# Side-chain edits in a nanobody designed against a bacterial DUF4160 domain-containing protein

The starting design was a 118-residue nanobody (VHH), modelled against a bacterial DUF4160 domain-containing protein.

Target sequence: MPAITRFRGLNIGIYTADHRPAHVHVEGAGLLIVFYLNCWTGPVAIRESYGANSKTEKQVANFLNENLQLLCTAWENFHGDPT

Starting design: QVQLVESGGGLVQAGGSLRLSCAASRSMSSIPYVGWYRQAPGKQRELVADIFGPDSTYYADSVKGRFTIARDNAKNTAYLQMNSLKPEDTAVYYCNAIYYSGSFEDLWGQGTQVTVSS

A model of the two together, with the target as the first chain:
Amino acid sequence: MPAITRFRGLNIGIYTADHRPAHVHVEGAGLLIVFYLNCWTGPVAIRESYGANSKTEKQVANFLNENLQLLCTAWENFHGDPT
Amino acid sequence: QVQLVESGGGLVQAGGSLRLSCAASRSMSSIPYVGWYRQAPGKQRELVADIFGPDSTYYADSVKGRFTIARDNAKNTAYLQMNSLKPEDTAVYYCNAIYYSGSFEDLWGQGTQVTVSS
């Protein structure tokens, strides 16, 4: 998975073989969270979560929501229409 | 090949300041992420500060209020301003960038030594 950014050491990436609706994979430290981005208005929503507690999920969700325009643009560069 | 070059490290007395620079060998206009990491002897590399996009910043608790990360896309350079330095800040500091060139590439510099004497 190519990372497009990091959050507190966790990798946030978009898989090249993915398809809409737009989502990102959050991986590292023994956890995996997949968020739907809900471009362009958000808020992000958890699709899957393994190994993360609710505090971490909230912290990552807040980061993703604060940066939603950049993340949706990255998805669009890879896959086109994020909706 | 894109490379990252750190500079600005050195020896400084406690309470002093240094500014680290991380320069890319090519345009960084497509660089969404820049991070500064450090590794002290016998410890694992740790995240110090990073920036995503123009202003989404994070600082480790140990440096919050003392260090400031910034990026200058026109100069293809990221900076770490380090103030009120302490002996525990002694480490090799590494610049990390995620660069887009048709694919995302995870780039690391070779590191610059920062030594803070008491």

Numbering runs sequentially along each chain and follows no antibody scheme. All structures and outcomes here were computed, and no affinity was measured.

The nanobody lay across the target's N-terminal strand and neighbouring helical surface. CDR1 and CDR3 covered target Ala3 to Arg6, with CDR3 also reaching Phe78. CDR2 met the target's helical Phe63, Asn67 and Leu70, and joined framework Leu47 at target loop residue Arg8. Each trial was compared with the baseline, the best design up to that point.

## 1. p.Gly53Ala

Gly53, in CDR2, grazed target Leu70. Set against the baseline, p.Gly53Ala was predicted to bind far more weakly. No reliable pose emerged. The loop may need a backbone conformation that favors glycine, or lack room for a methyl group.

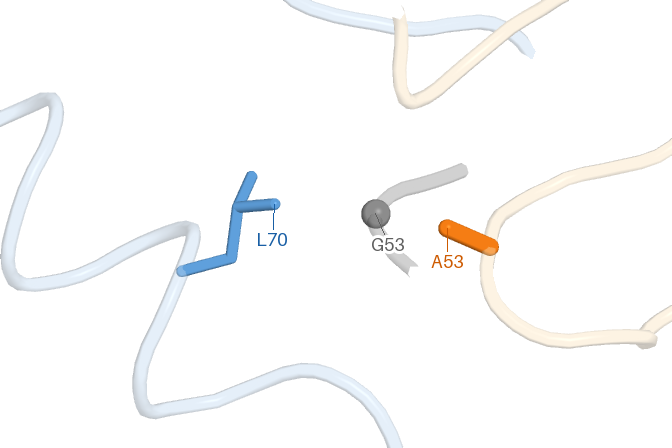
The p.Gly53Ala edit beside target Leu70, with the old side chain gray, the new one orange and target residues blue. The close-ups each come from a single predicted structure, whose polar contacts are dashed; only those that persist from model to model count as bonds in the text.

## 2. p.Tyr33Arg

Tyr33, in CDR1, packed against target Thr5 and Arg6. The p.Tyr33Arg variant showed a loss in predicted affinity. Its placement was uncertain, possibly because a positive charge beside target Arg6 is repulsive.

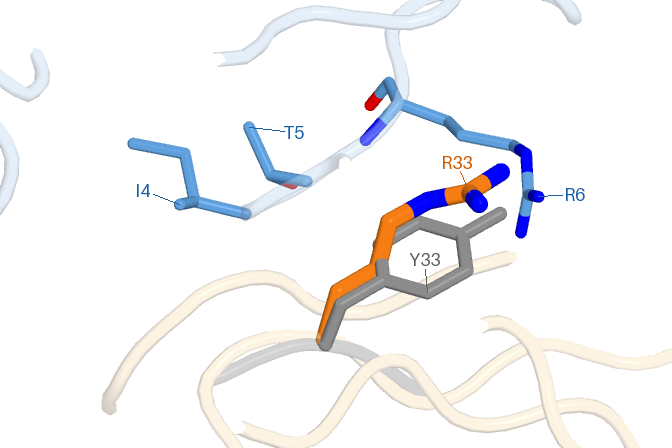
The p.Tyr33Arg variant laid onto the baseline pose, with target Ile4, Thr5 and Arg6.

## 3. p.Tyr58Phe

Tyr58, in CDR2, rested on target Arg8. The p.Tyr58Phe edit did not appreciably alter computed affinity and was not retained. Phe58 kept the contact, suggesting that the hydroxyl contributed little.

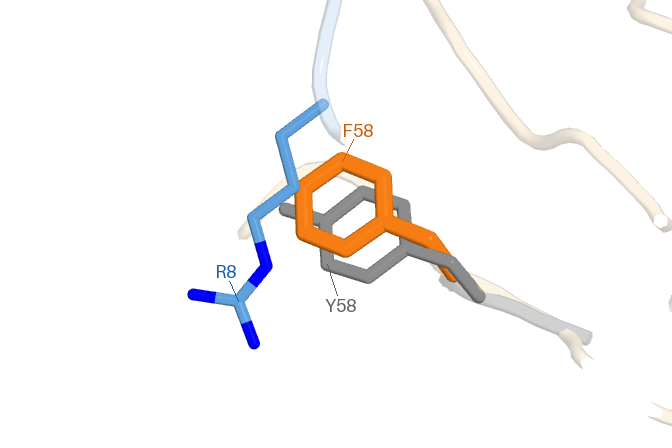
The p.Tyr58Phe edit with target Arg8.

## 4. p.Asp106Ser

Asp106, in CDR3, formed a salt bridge with target Arg6. The modelled complex bearing p.Asp106Ser was likely no different in strength from the baseline, which was kept. Ser106 hydrogen-bonded to the same arginine, so a small neutral partner apparently sufficed.

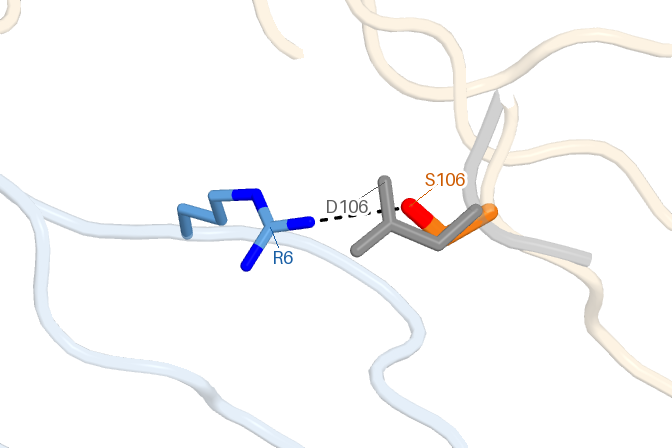
The p.Asp106Ser edit with target Arg6.

## 5. p.Phe52Tyr

Phe52, in CDR2, packed against target Thr5, Phe63, Asn67 and Leu70. The p.Phe52Tyr variant was predicted to bind much less tightly than the baseline. It found no dependable pose. The added hydroxyl may have been crowded, or buried without a partner, in this partly hydrophobic site.

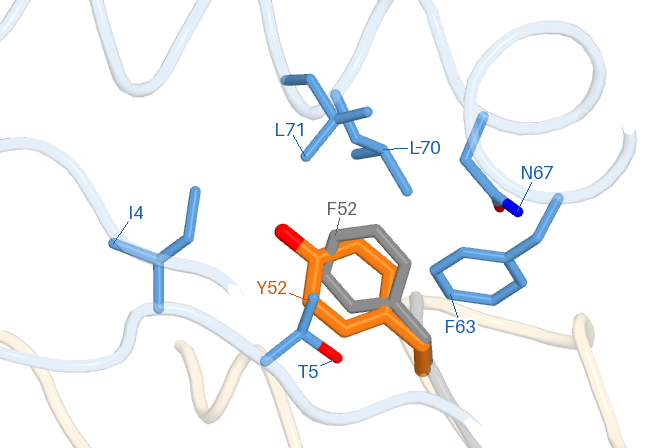
The p.Phe52Tyr variant laid onto the baseline pose, with target residues including Thr5, Phe63, Asn67 and Leu70.

## 6. p.Phe52Trp

The same phenylalanine, lodged between the target's strand and helix, was changed to tryptophan. With p.Phe52Trp in place, predicted binding was far weaker than for the baseline. The pose was again unresolved. Both larger aromatics had now fared badly, suggesting little spare room in the starting arrangement.

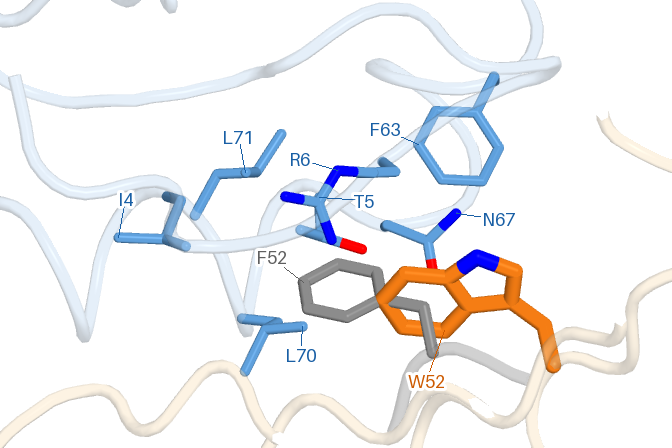
The p.Phe52Trp edit among target residues including Thr5, Phe63, Asn67 and Leu70.

## 7. p.Asn96Tyr

Asn96, at the base of CDR3, hydrogen-bonded to target Arg6. Compared with the baseline, p.Asn96Tyr was far inferior in computed binding. The variant could not be placed reliably. A bulky ring probably could not reproduce the short amide's bond and may have crowded the arginine.

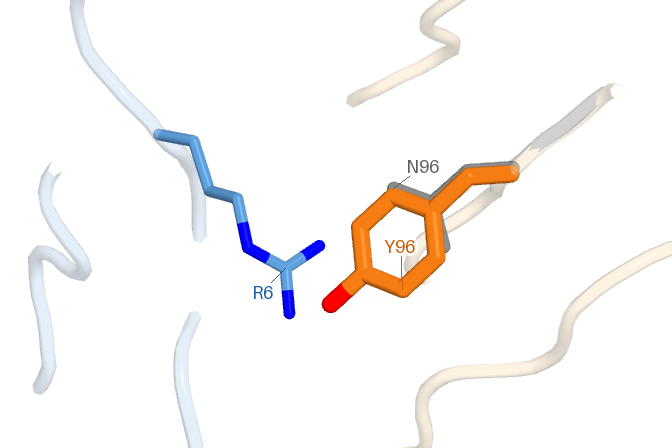
The p.Asn96Tyr variant laid onto the baseline pose, with target Arg6.

## 8. p.Ser56Trp + p.Ile98Phe + p.Asp106Thr

Ser56, in CDR2, hydrogen-bonded to target Asn67. In CDR3, Ile98 lay along target Ala3, Ile4 and Thr5, and Asp106 paired with target Arg6. This variant showed a large loss in predicted affinity. No trustworthy pose remained. Added bulk at 56 or 98 is a plausible cause, but the edits were not tested separately.

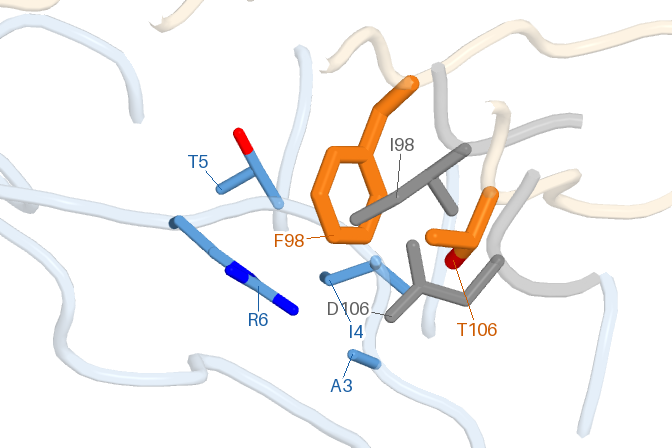
The p.Ile98Phe and p.Asp106Thr edits with target Ala3, Ile4, Thr5 and Arg6.

## 9. p.Tyr33Trp + p.Asp50Tyr + p.Tyr58Phe

Tyr33 contacted target Thr5 and Arg6. In CDR2, Asp50 brushed target Arg6 and Arg8, and Tyr58 lay on the latter. Together, the edits sharply decreased computed affinity. The binder had no well-defined placement. Since p.Tyr58Phe alone had been neutral, the larger rings at 33 and 50, or the lost negative charge, were likelier causes.

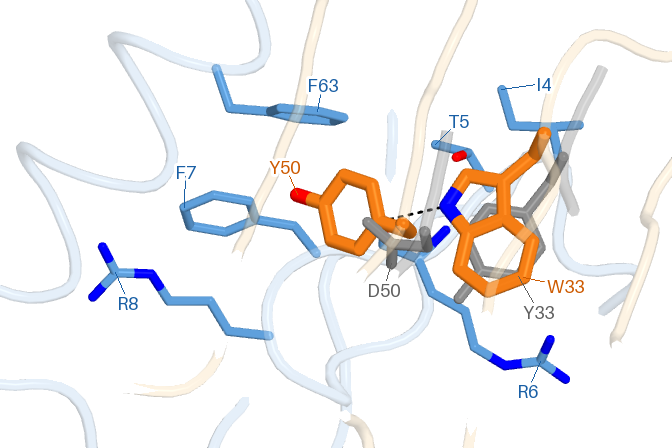
The p.Tyr33Trp and p.Asp50Tyr edits with target residues including Thr5, Arg6 and Arg8.

## 10. p.Tyr33Asn

Tyr33, whose ring covered target Thr5 and Arg6, was replaced with a small amide. The modelled complex bearing p.Tyr33Asn was likely tighter, and this variant became the baseline.

The pose shifted, and Asn33 packed against target Arg6 and Phe63. Binder Pro32 reached target Leu70, while binder Asp50 packed on target Arg8 and hydrogen-bonded to its backbone. Binder Phe52 lost contact with target Thr5, Asn67 and Leu70. A short, neutral side chain may have let the binder settle in a way that tyrosine and arginine did not.

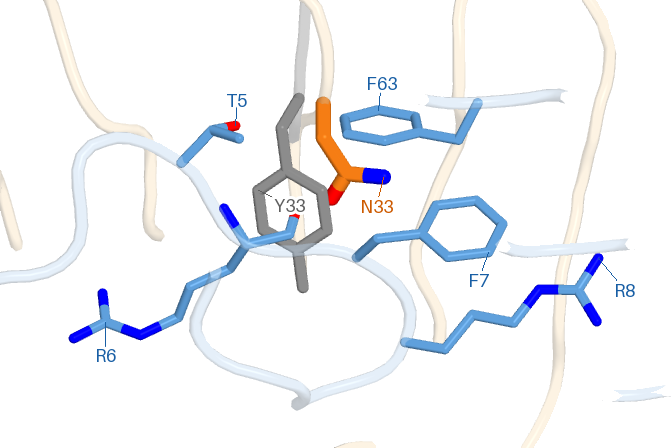
The p.Tyr33Asn edit, with the earlier binder laid onto the variant's pose and target residues including Thr5, Arg6, Arg8 and Phe63.

## 11. p.Asp106His

In the new baseline, Asp106 still formed a salt bridge with target Arg6. The p.Asp106His variant was predicted to bind much less tightly. No convincing pose was obtained. Because serine had been tolerated earlier, lost charge alone seemed an incomplete explanation, and the imidazole may have fitted poorly in this background.

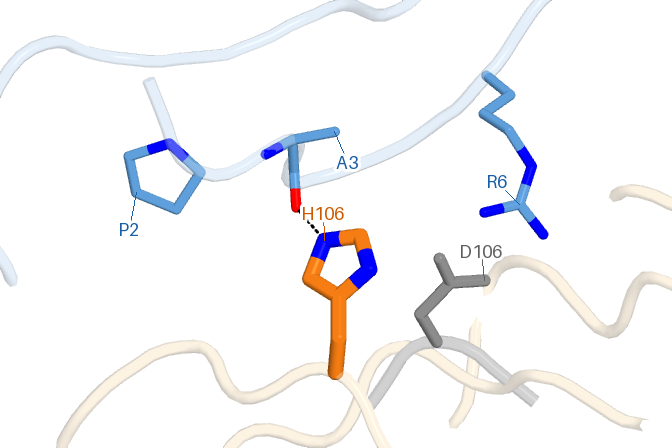
The p.Asp106His edit with target Pro2, Ala3 and Arg6.

## 12. p.Ser101Gly

Ser101, in CDR3, made no persistent contact with the target. With p.Ser101Gly in place, predicted binding was about the same, and the baseline was kept. Gly101 also stayed clear of the target, consistent with a position outside the interface.

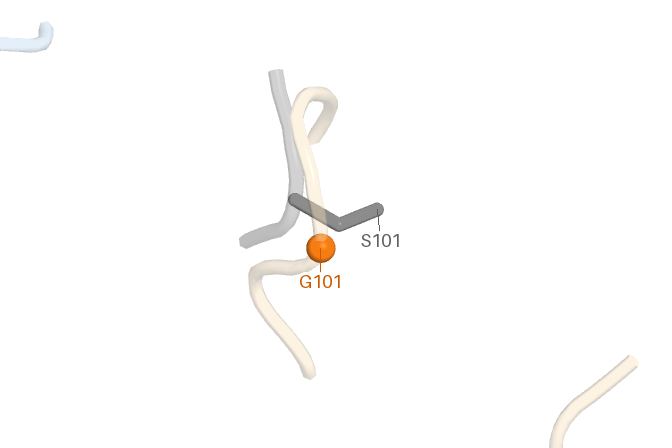
The p.Ser101Gly edit, with no target residue close enough to be drawn.

## 13. p.Tyr100Phe

Tyr100, in CDR3, packed against target Leu70 and hydrogen-bonded to target Asn77. In computed binding, p.Tyr100Phe was indistinguishable from the baseline, and it was not adopted. Phe100 held no consistent target contact, suggesting that the tyrosine's interactions added little in this pose.

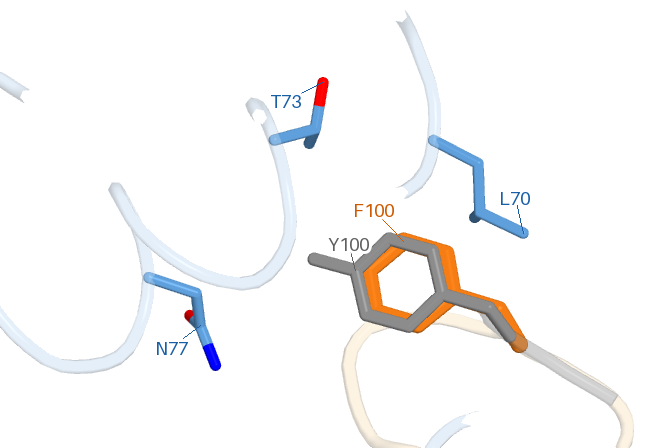
The p.Tyr100Phe edit with target Leu70, Thr73 and Asn77.

## 14. p.Tyr99Asp + p.Ser103Asn + p.Asp106His

All three edits lay in CDR3, where Tyr99 and Ser103 had no lasting target contacts and Asp106 paired with target Arg6. The variant showed a gain in predicted affinity and became the baseline.

The pose shifted again. Asn103 hydrogen-bonded to target Asn77 and packed against Phe78, His106 lay on target Ala3 and bonded to its backbone, and Asp99 remained off the interface. Binder Asn33 left target Phe63 to pack on and hydrogen-bond to target Thr5, and framework Tyr37 bonded to target Arg6. At target Arg8, the packing by binder Leu47 and the backbone bond from binder Asp50 were lost.

No single edit could be credited. Histidine at 106 had been highly unfavorable alone, so its fit probably depended on one or both accompanying edits.

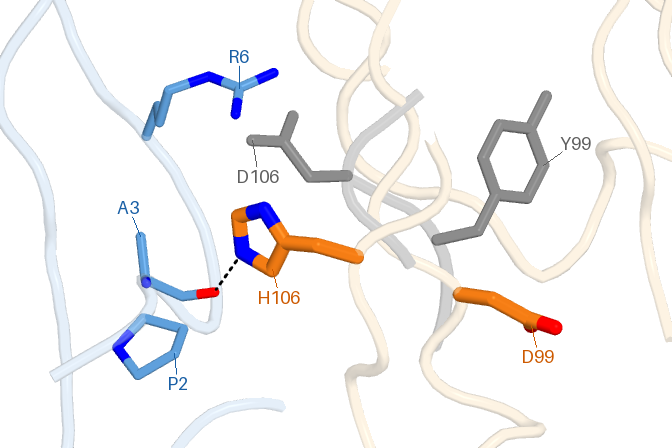
The p.Asp106His and p.Tyr99Asp edits with target Pro2, Ala3 and Arg6.

## 15. p.Asp99Glu

Asp99, in CDR3, had no regular contact with the target. The p.Asp99Glu edit decreased computed affinity and was dropped. Glu99 made no stable contact either, but binder His106 stopped packing against target Ala3. The longer side chain may have acted indirectly through the shape of the loop.

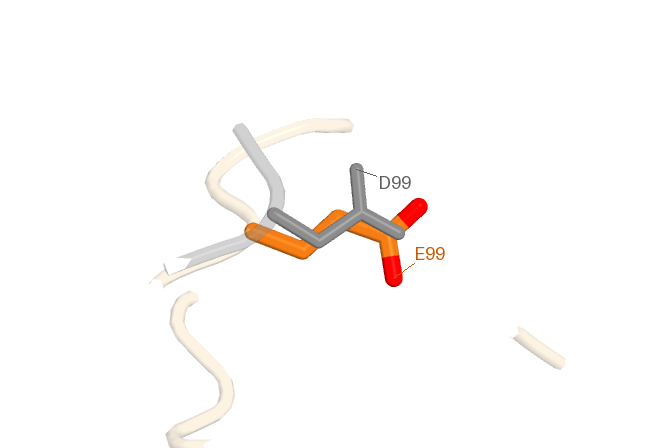
The p.Asp99Glu edit, with no target residue near enough to be shown.

## 16. p.Pro32Val

Pro32, in CDR1, packed against target Leu70. The modelled complex bearing p.Pro32Val was likely much tighter, and this variant became the baseline. Val32 touched the same leucine, so the contacts did not explain the size of the gain. The branched side chain may have fitted more closely, or removing proline may have relaxed the backbone next to Asn33.

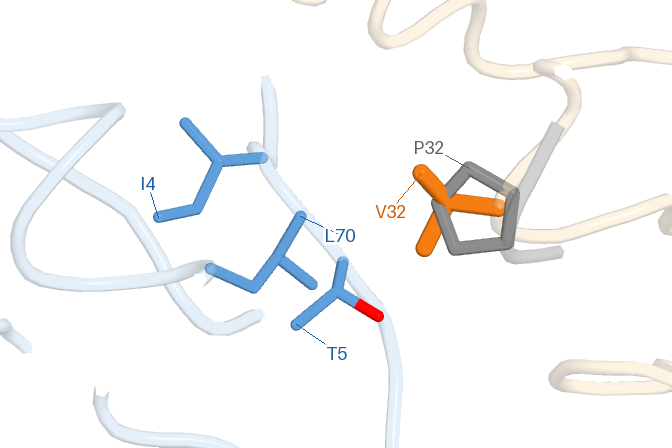
The p.Pro32Val edit with target Ile4, Thr5 and Leu70.

## 17. p.Asp50Ala

Asp50, in CDR2, by now packed against target Arg6 and formed a salt bridge with it. The p.Asp50Ala variant was predicted to bind far less tightly than the baseline. It lacked a reliable pose, probably because alanine removed the arginine's charged partner.

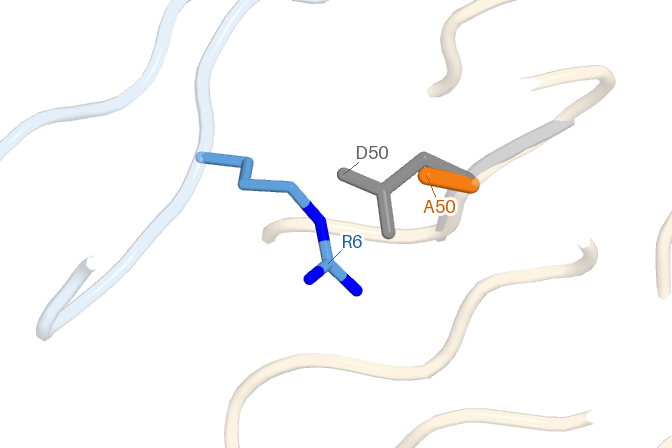
The p.Asp50Ala variant laid onto the baseline pose, with target Arg6.

## Final design

The best design came from trial 16 and carried p.Pro32Val + p.Tyr33Asn + p.Tyr99Asp + p.Ser103Asn + p.Asp106His. Its interface was modelled with confidence, and its predicted binding far exceeded that of the starting design.

Final sequence: QVQLVESGGGLVQAGGSLRLSCAASRSMSSIVNVGWYRQAPGKQRELVADIFGPDSTYYADSVKGRFTIARDNAKNTAYLQMNSLKPEDTAVYYCNAIDYSGNFEHLWGQGTQVTVSS

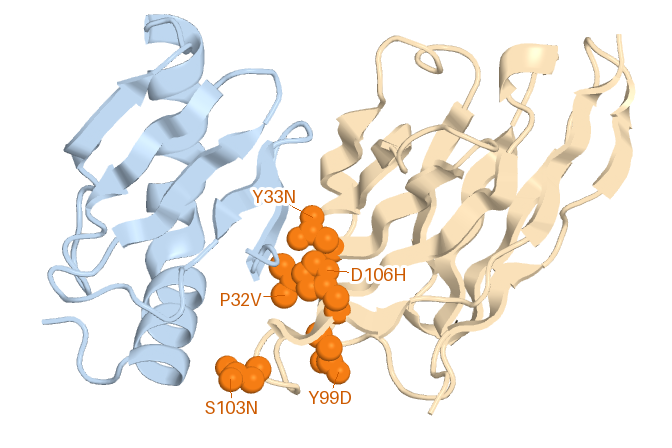
The whole final complex, with the target pale blue, the binder pale orange and side chains that differ from the start as orange spheres.

## What the predictions favor

The predictions favor polar partners around target Arg6: binder Asp50 for a salt bridge, Tyr37 and Asn96 for hydrogen bonds, and a small, neutral Asn33 that bonds to its backbone and to target Thr5. Further along the strand, binder Ile98 covered target Ala3 to Thr5, and His106 bonded to the Ala3 backbone.

On the helical surface, they favor hydrophobic packing, with binder Val32 on target Leu70 and binder Phe52 on target Phe63 and Asn67. Binder Phe104 bridged target Ile4, Leu70 and Ala74, while binder Asn103 supplied an amide for target Asn77. Binder position 58, over target Arg8, accepted either tyrosine or phenylalanine, and the hydroxyls at 100 and 101 appeared dispensable when tested.

The predictions argue against enlarging binder Phe52, Gly53 or Asn96, placing arginine at 33, removing the carboxylate at 50, or lengthening Asp99 to glutamate. The first three were tested only in the starting design, and context mattered: His106 was favored only alongside the edits at 99 and 103.